# Designing a minibinder for a FeoA family protein

The target is a FeoA family protein from Parvularcula: MTPLHQLRRGETGRIATINEDDDALIADLADAGFHVGEVIELLERGAIGGTPLAVRVGRAIVAVRRREATAIMVERT

The starting design is a 72-residue minibinder: MERLLKYLASKAIFAEDEEAFEKFKKLLSSEYFGKILSFLMYIKNNLSDELSPEGKKFLDRLIEFVKEKGLQ

The site combines strands of the target, carrying Leu43, Glu44, Ala54, Ile61 and Ala63, with a loop running from Gly46 to Pro52. The binder's first helix lies across both, while its third helix meets the target around Pro52, Ala63 and Arg65.

Every structure and every effect on binding here is computed rather than measured. Each step makes a substitution in the binder, always working from the running best.

## Step 1: E16R

Would the E16R variant bind better or worse than the starting design? Far worse, the prediction says. The binder's Glu16 sits in a loop against the target's Ala47, and with arginine there, no reliable binding arrangement emerges. A contact with alanine does not explain why reversing the charge costs so much.

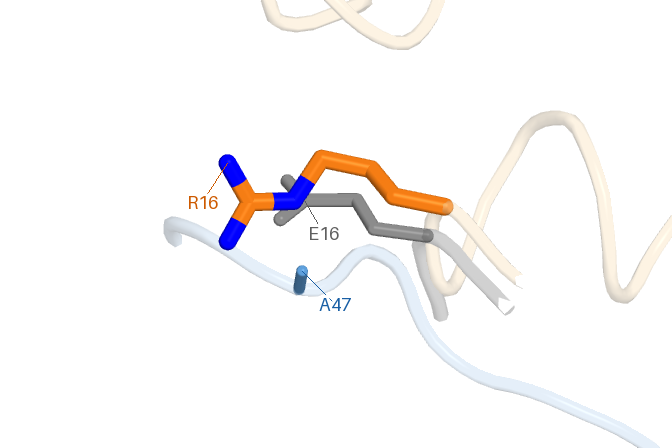
E16R beside the target's Ala47, with the old side chain gray, the new one orange and the target blue. Throughout, dashed lines are the polar contacts of just the one model drawn; the text goes by what most predictions agree on, which may be fewer bonds.

## Step 2: F14W

Is F14W positive, negative or null for predicted affinity? Strongly negative, most likely. Phe14, in the binder's first helix, nestles against the target's Glu44, Pro52, Leu53 and Ala54, and shares a backbone hydrogen bond with Ala47. With tryptophan the binder cannot be placed confidently, perhaps because the double ring is too bulky.

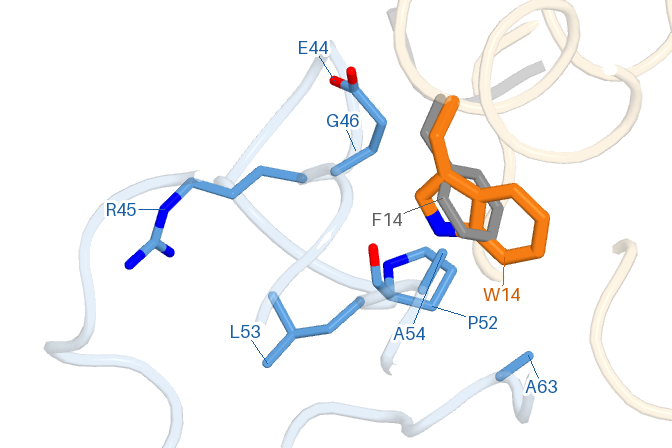
F14W among target residues including Glu44, Pro52, Leu53 and Ala54.

## Step 3: F14H

Will the target be bound less tightly after F14H? Yes, much less tightly, by prediction. The binder's position becomes uncertain once Phe14 no longer rests on the target's Pro52 and Ala54. Histidine is aromatic but smaller and more polar, so a ring alone seems insufficient.

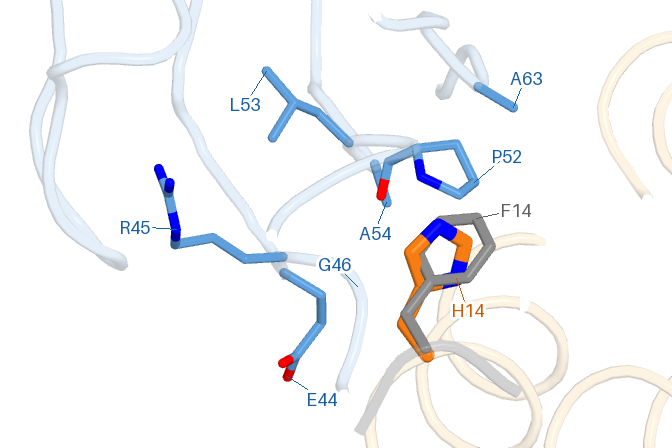
F14H with the target's Glu44, Pro52, Ala54 and their neighbors.

## Step 4: F14Y

Does F14Y damage binding? It does; predicted binding suffers. The binder's Tyr14 keeps phenylalanine's contacts and also reaches the target's Arg45 and Gly46. Those additions bring no net benefit, possibly because the hydroxyl is costly to bury.

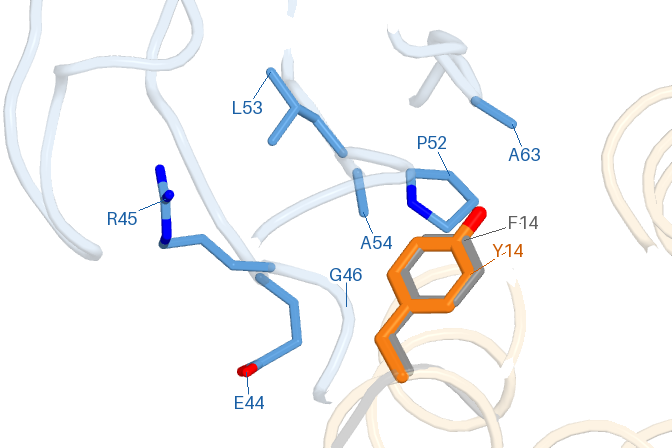
F14Y with target residues including Arg45, Gly46 and Pro52.

## Step 5: S52R

Would S52R bind better or worse than the running best? It is predicted to bind far worse. The binder's Ser52, in a loop, touches the target's Ile48, and arginine leaves no dependable model of the complex. A long, charged side chain may fit poorly beside that hydrophobic residue.

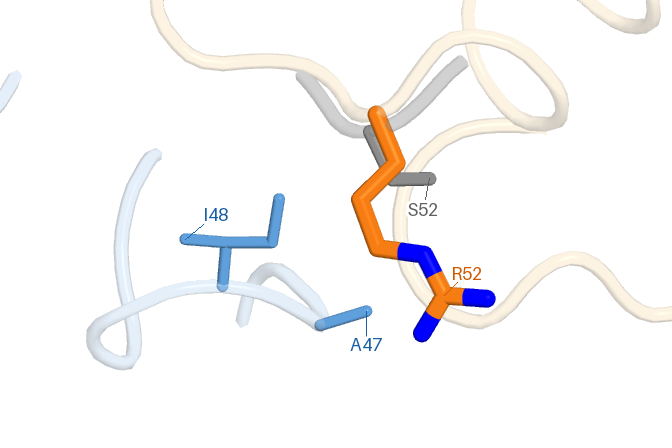
S52R near the target's Ala47 and Ile48.

## Step 6: K11R

How should we rate K11R for computed affinity? Negative, most likely. Lys11, in the binder's first helix, lies against the target's Glu44, and arginine turns that contact into a salt bridge. Both side chains sit near the target's like-charged Arg9, so the contacts leave the loss unexplained.

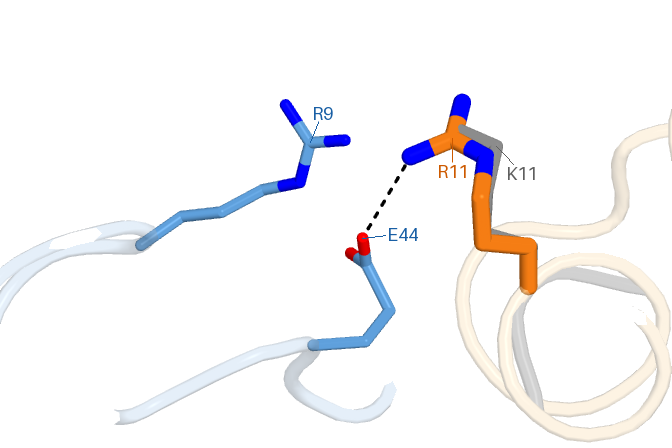
K11R with the target's Arg9 and Glu44.

## Step 7: E50S

Will the grip loosen after E50S? Yes, it is expected to loosen greatly. Glu50, in the binder's third helix, hydrogen-bonds to the target's Thr51 and the backbone of Arg66 while lying along Pro52 and Arg65. Serine is probably too short to do the same, and the variant finds no convincing placement.

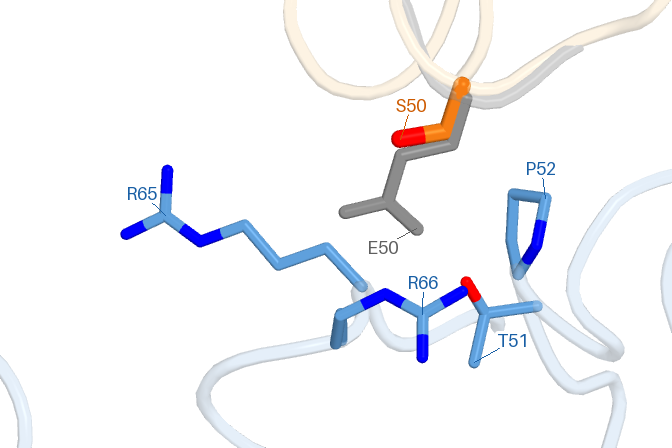
E50S overlaid on the earlier pose, with the target's Thr51, Pro52, Arg65 and Arg66.

## Step 8: L47M

Does L47M harm binding? It doesn't; predicted binding improves. Leu47, in the binder's third helix, touches the target's Pro52, Ala63 and Arg65. Methionine keeps these and adds Val64, while the binder's Ile43 now meets the target's Ala63. The flexible, unbranched chain may let the helix settle more snugly. L47M joins the running best.

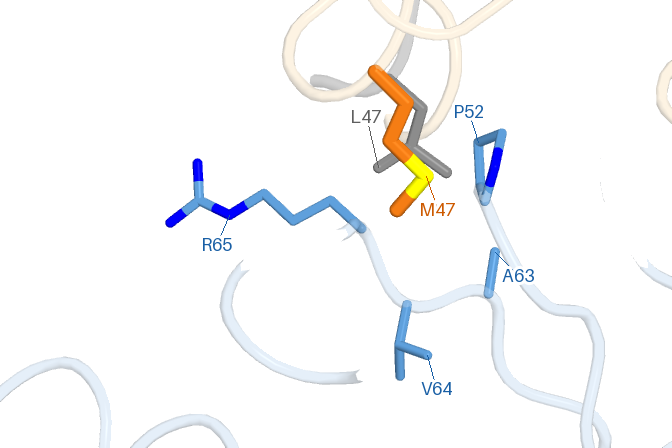
L47M against the target's Pro52, Ala63, Val64 and Arg65.

## Step 9: F14V

Would F14V make a better or worse binder than the running best? A far worse one, as modelled, with no trustworthy position on the target. Valine is hydrophobic but short and branched, and presumably cannot fill the space by the target's Pro52 and Ala54 that the ring occupies.

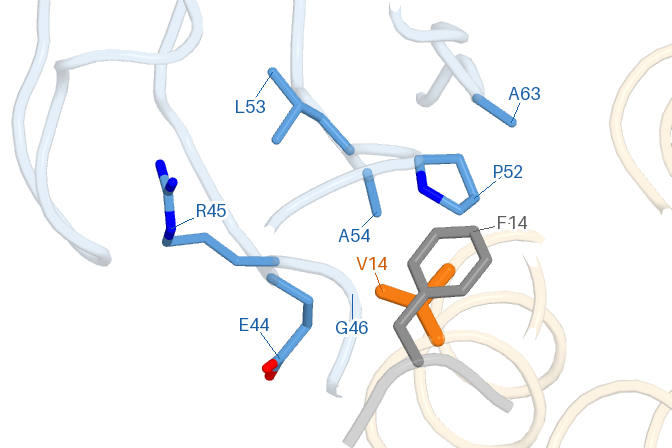
F14V facing target residues including Pro52, Leu53 and Ala54.

## Step 10: N46G

Is N46G a gain, a loss or neither for predicted affinity? Neither, most likely. Position 46, in the binder's third helix, only grazes the target's Arg65 as either asparagine or glycine, so little appears to be at stake. The running best keeps Asn46.

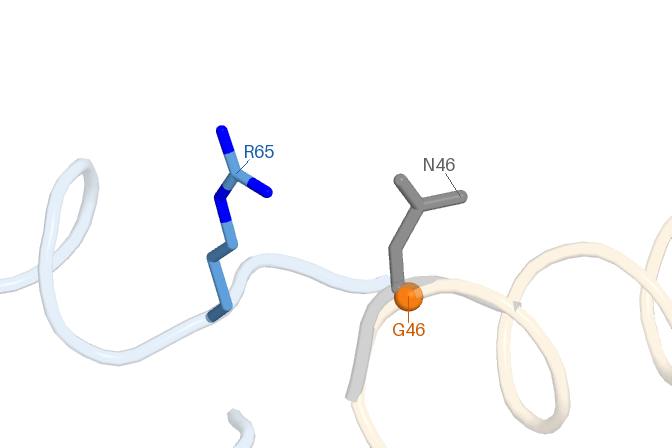
N46G near the target's Arg65.

## Step 11: F39M

Will the target be held less tightly after F39M? Yes, far less tightly in the prediction. Phe39, in the binder's third helix, covers the target's Ala63, and methionine leaves the whole arrangement in doubt. A broad, rigid ring may cover so small a residue better than a flexible chain can.

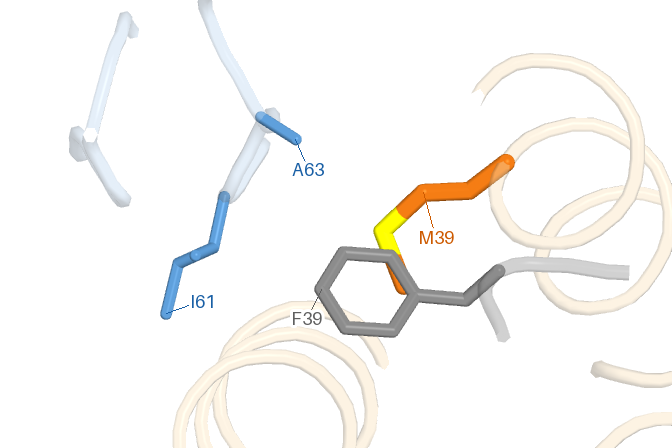
F39M with the target's Ile61 and Ala63.

## Step 12: F14E

Does F14E hurt binding? It does; computed binding suffers badly, and no clear binding mode remains. Glutamate would put a charge where the binder's ring meets the target's nonpolar Pro52 and Ala54, and the target's Glu44 may repel it too.

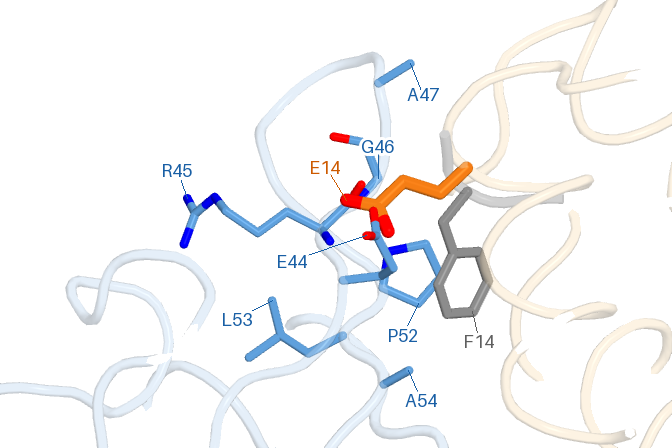
F14E overlaid on the earlier pose, with target residues including Glu44, Ala47 and Pro52.

## Step 13: M47F

Would M47F bind better or worse than the running best? Much worse, by prediction. Phenylalanine touches the same target residues as methionine, but its neighbors pay. The binder's Phe39 and Ile43 both lose the target's Ala63, and the binder's Phe14 trades the target's Glu44 for Ala63. The stiff ring seems to disturb the surrounding packing.

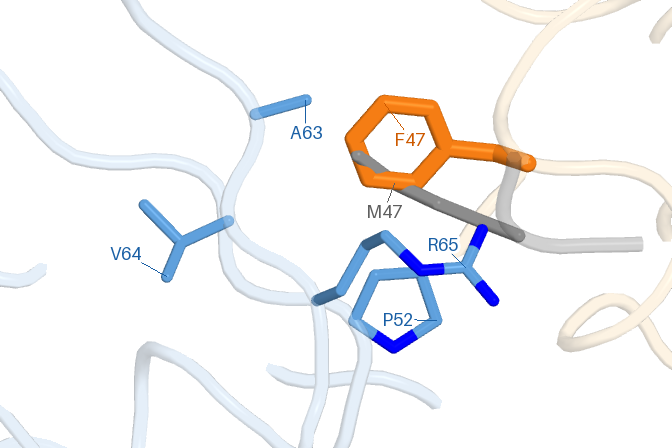
M47F against the target's Pro52, Ala63, Val64 and Arg65.

## Step 14: R3Q

Is R3Q positive, negative or null for modelled affinity? Positive, most likely. Arg3, early in the binder's first helix, leans on the target's Ile61. Glutamine keeps that contact, adds the target's Ala60 and hydrogen-bonds to the backbone of Ile61. Its neutral amide suits exposed strand backbone, which plausibly explains the gain. R3Q is carried forward with L47M.

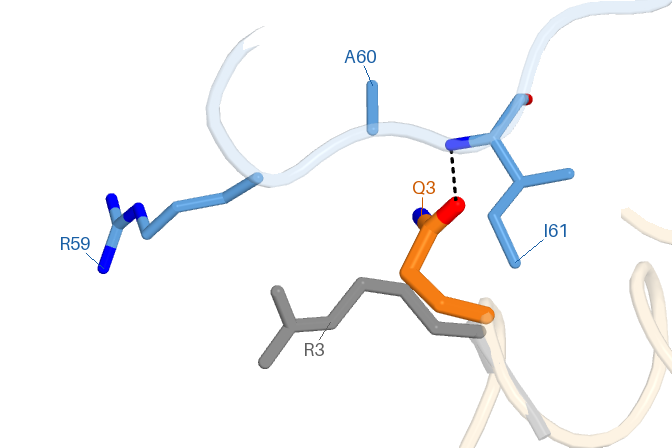
R3Q beside the target's Arg59, Ala60 and Ile61.

## Step 15: K56Q

Will binding be weaker after K56Q? No, it is expected to stay about the same. Position 56 lies in the binder's fourth helix, where neither lysine nor glutamine makes lasting contact with the target. The running best keeps Lys56.

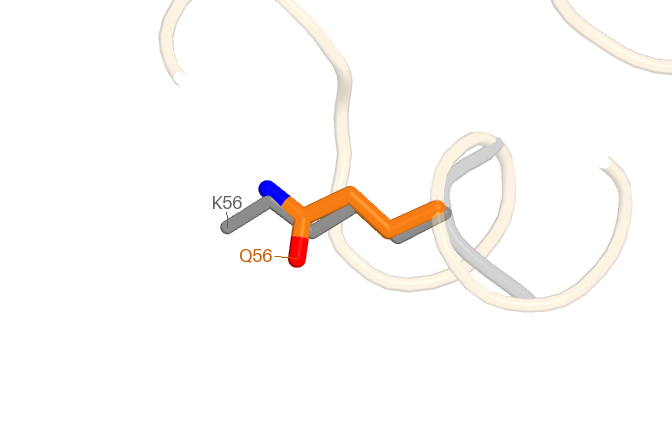
K56Q, with no target residue close enough to draw.

## Step 16: I43E

Does I43E damage binding? It does; predicted binding falls sharply. In the binder's third helix, glutamate touches the target's Ala63 just as isoleucine does. The likely cost is drawing a charge out of water and onto a methyl group that cannot compensate for it.

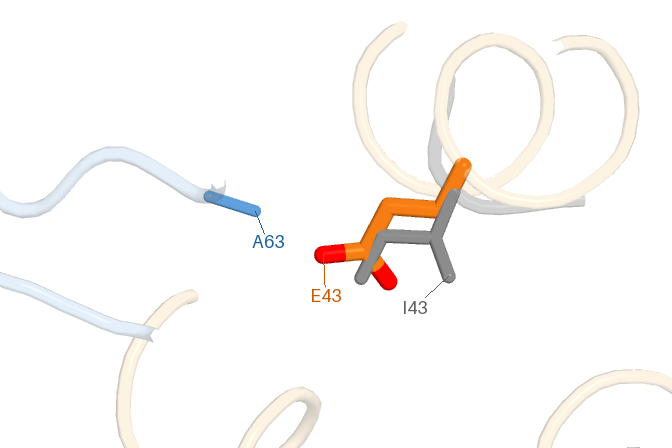
I43E next to the target's Ala63.

## Step 17: E50F

Would E50F bind better or worse than the running best? Far worse, as computed, and the binder's placement becomes unreliable. Phenylalanine offers bulk but cannot reproduce glutamate's hydrogen bonds to the target's Thr51 and Arg66. Together with E50S, this suggests that the position needs both reach and polarity.

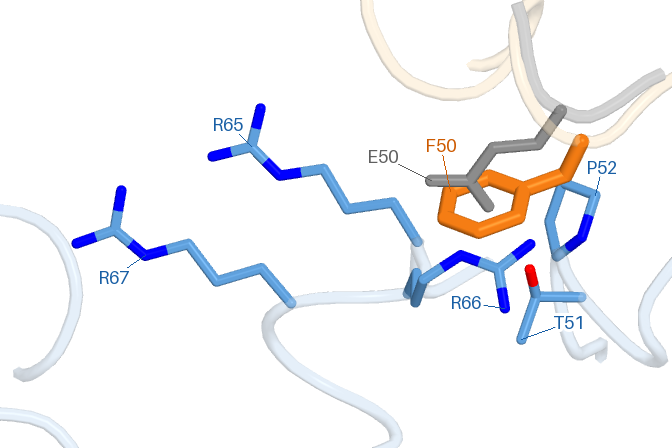
E50F overlaid on the earlier pose, with the target's Thr51, Pro52, Arg65, Arg66 and Arg67.

## What this target wants

The overall best is R3Q+L47M, predicted to bind far better than the start: MEQLLKYLASKAIFAEDEEAFEKFKKLLSSEYFGKILSFLMYIKNNMSDELSPEGKKFLDRLIEFVKEKGLQ

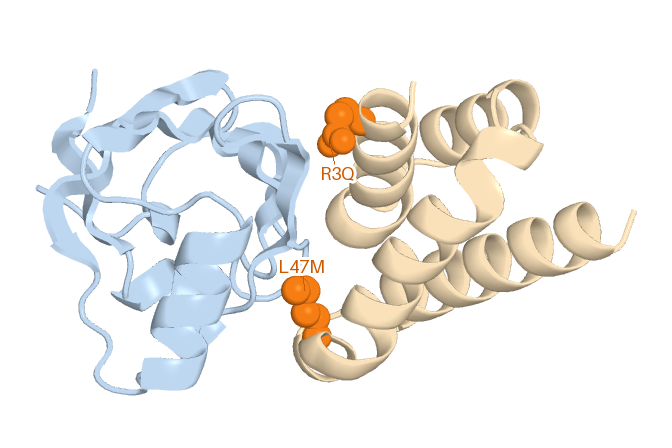
The final complex, with the target pale blue, the binder pale orange and the substituted side chains as orange spheres.

The predictions favor a closely fitted hydrophobic center over the target's Pro52, Ala54 and Ala63. At binder position 14 they prefer phenylalanine: tyrosine is worse, and tryptophan, histidine, valine and glutamate are far worse. They also favor phenylalanine over methionine at 39, nonpolar isoleucine over glutamate at 43, and flexible methionine over leucine or phenylalanine at 47.

Around that center, they favor polar side chains that reach the target's backbone: the binder's Gln3 for the target's Ile61, and the binder's Glu50 for the target's Arg66, with a further hydrogen bond to Thr51. Binder positions 46 and 56 tolerate the substitutions tried, without gain.

The predictions argue against arginine at binder positions 11, 16 and 52, against charge or excess bulk in the hydrophobic center, and against assuming that an added contact means tighter binding.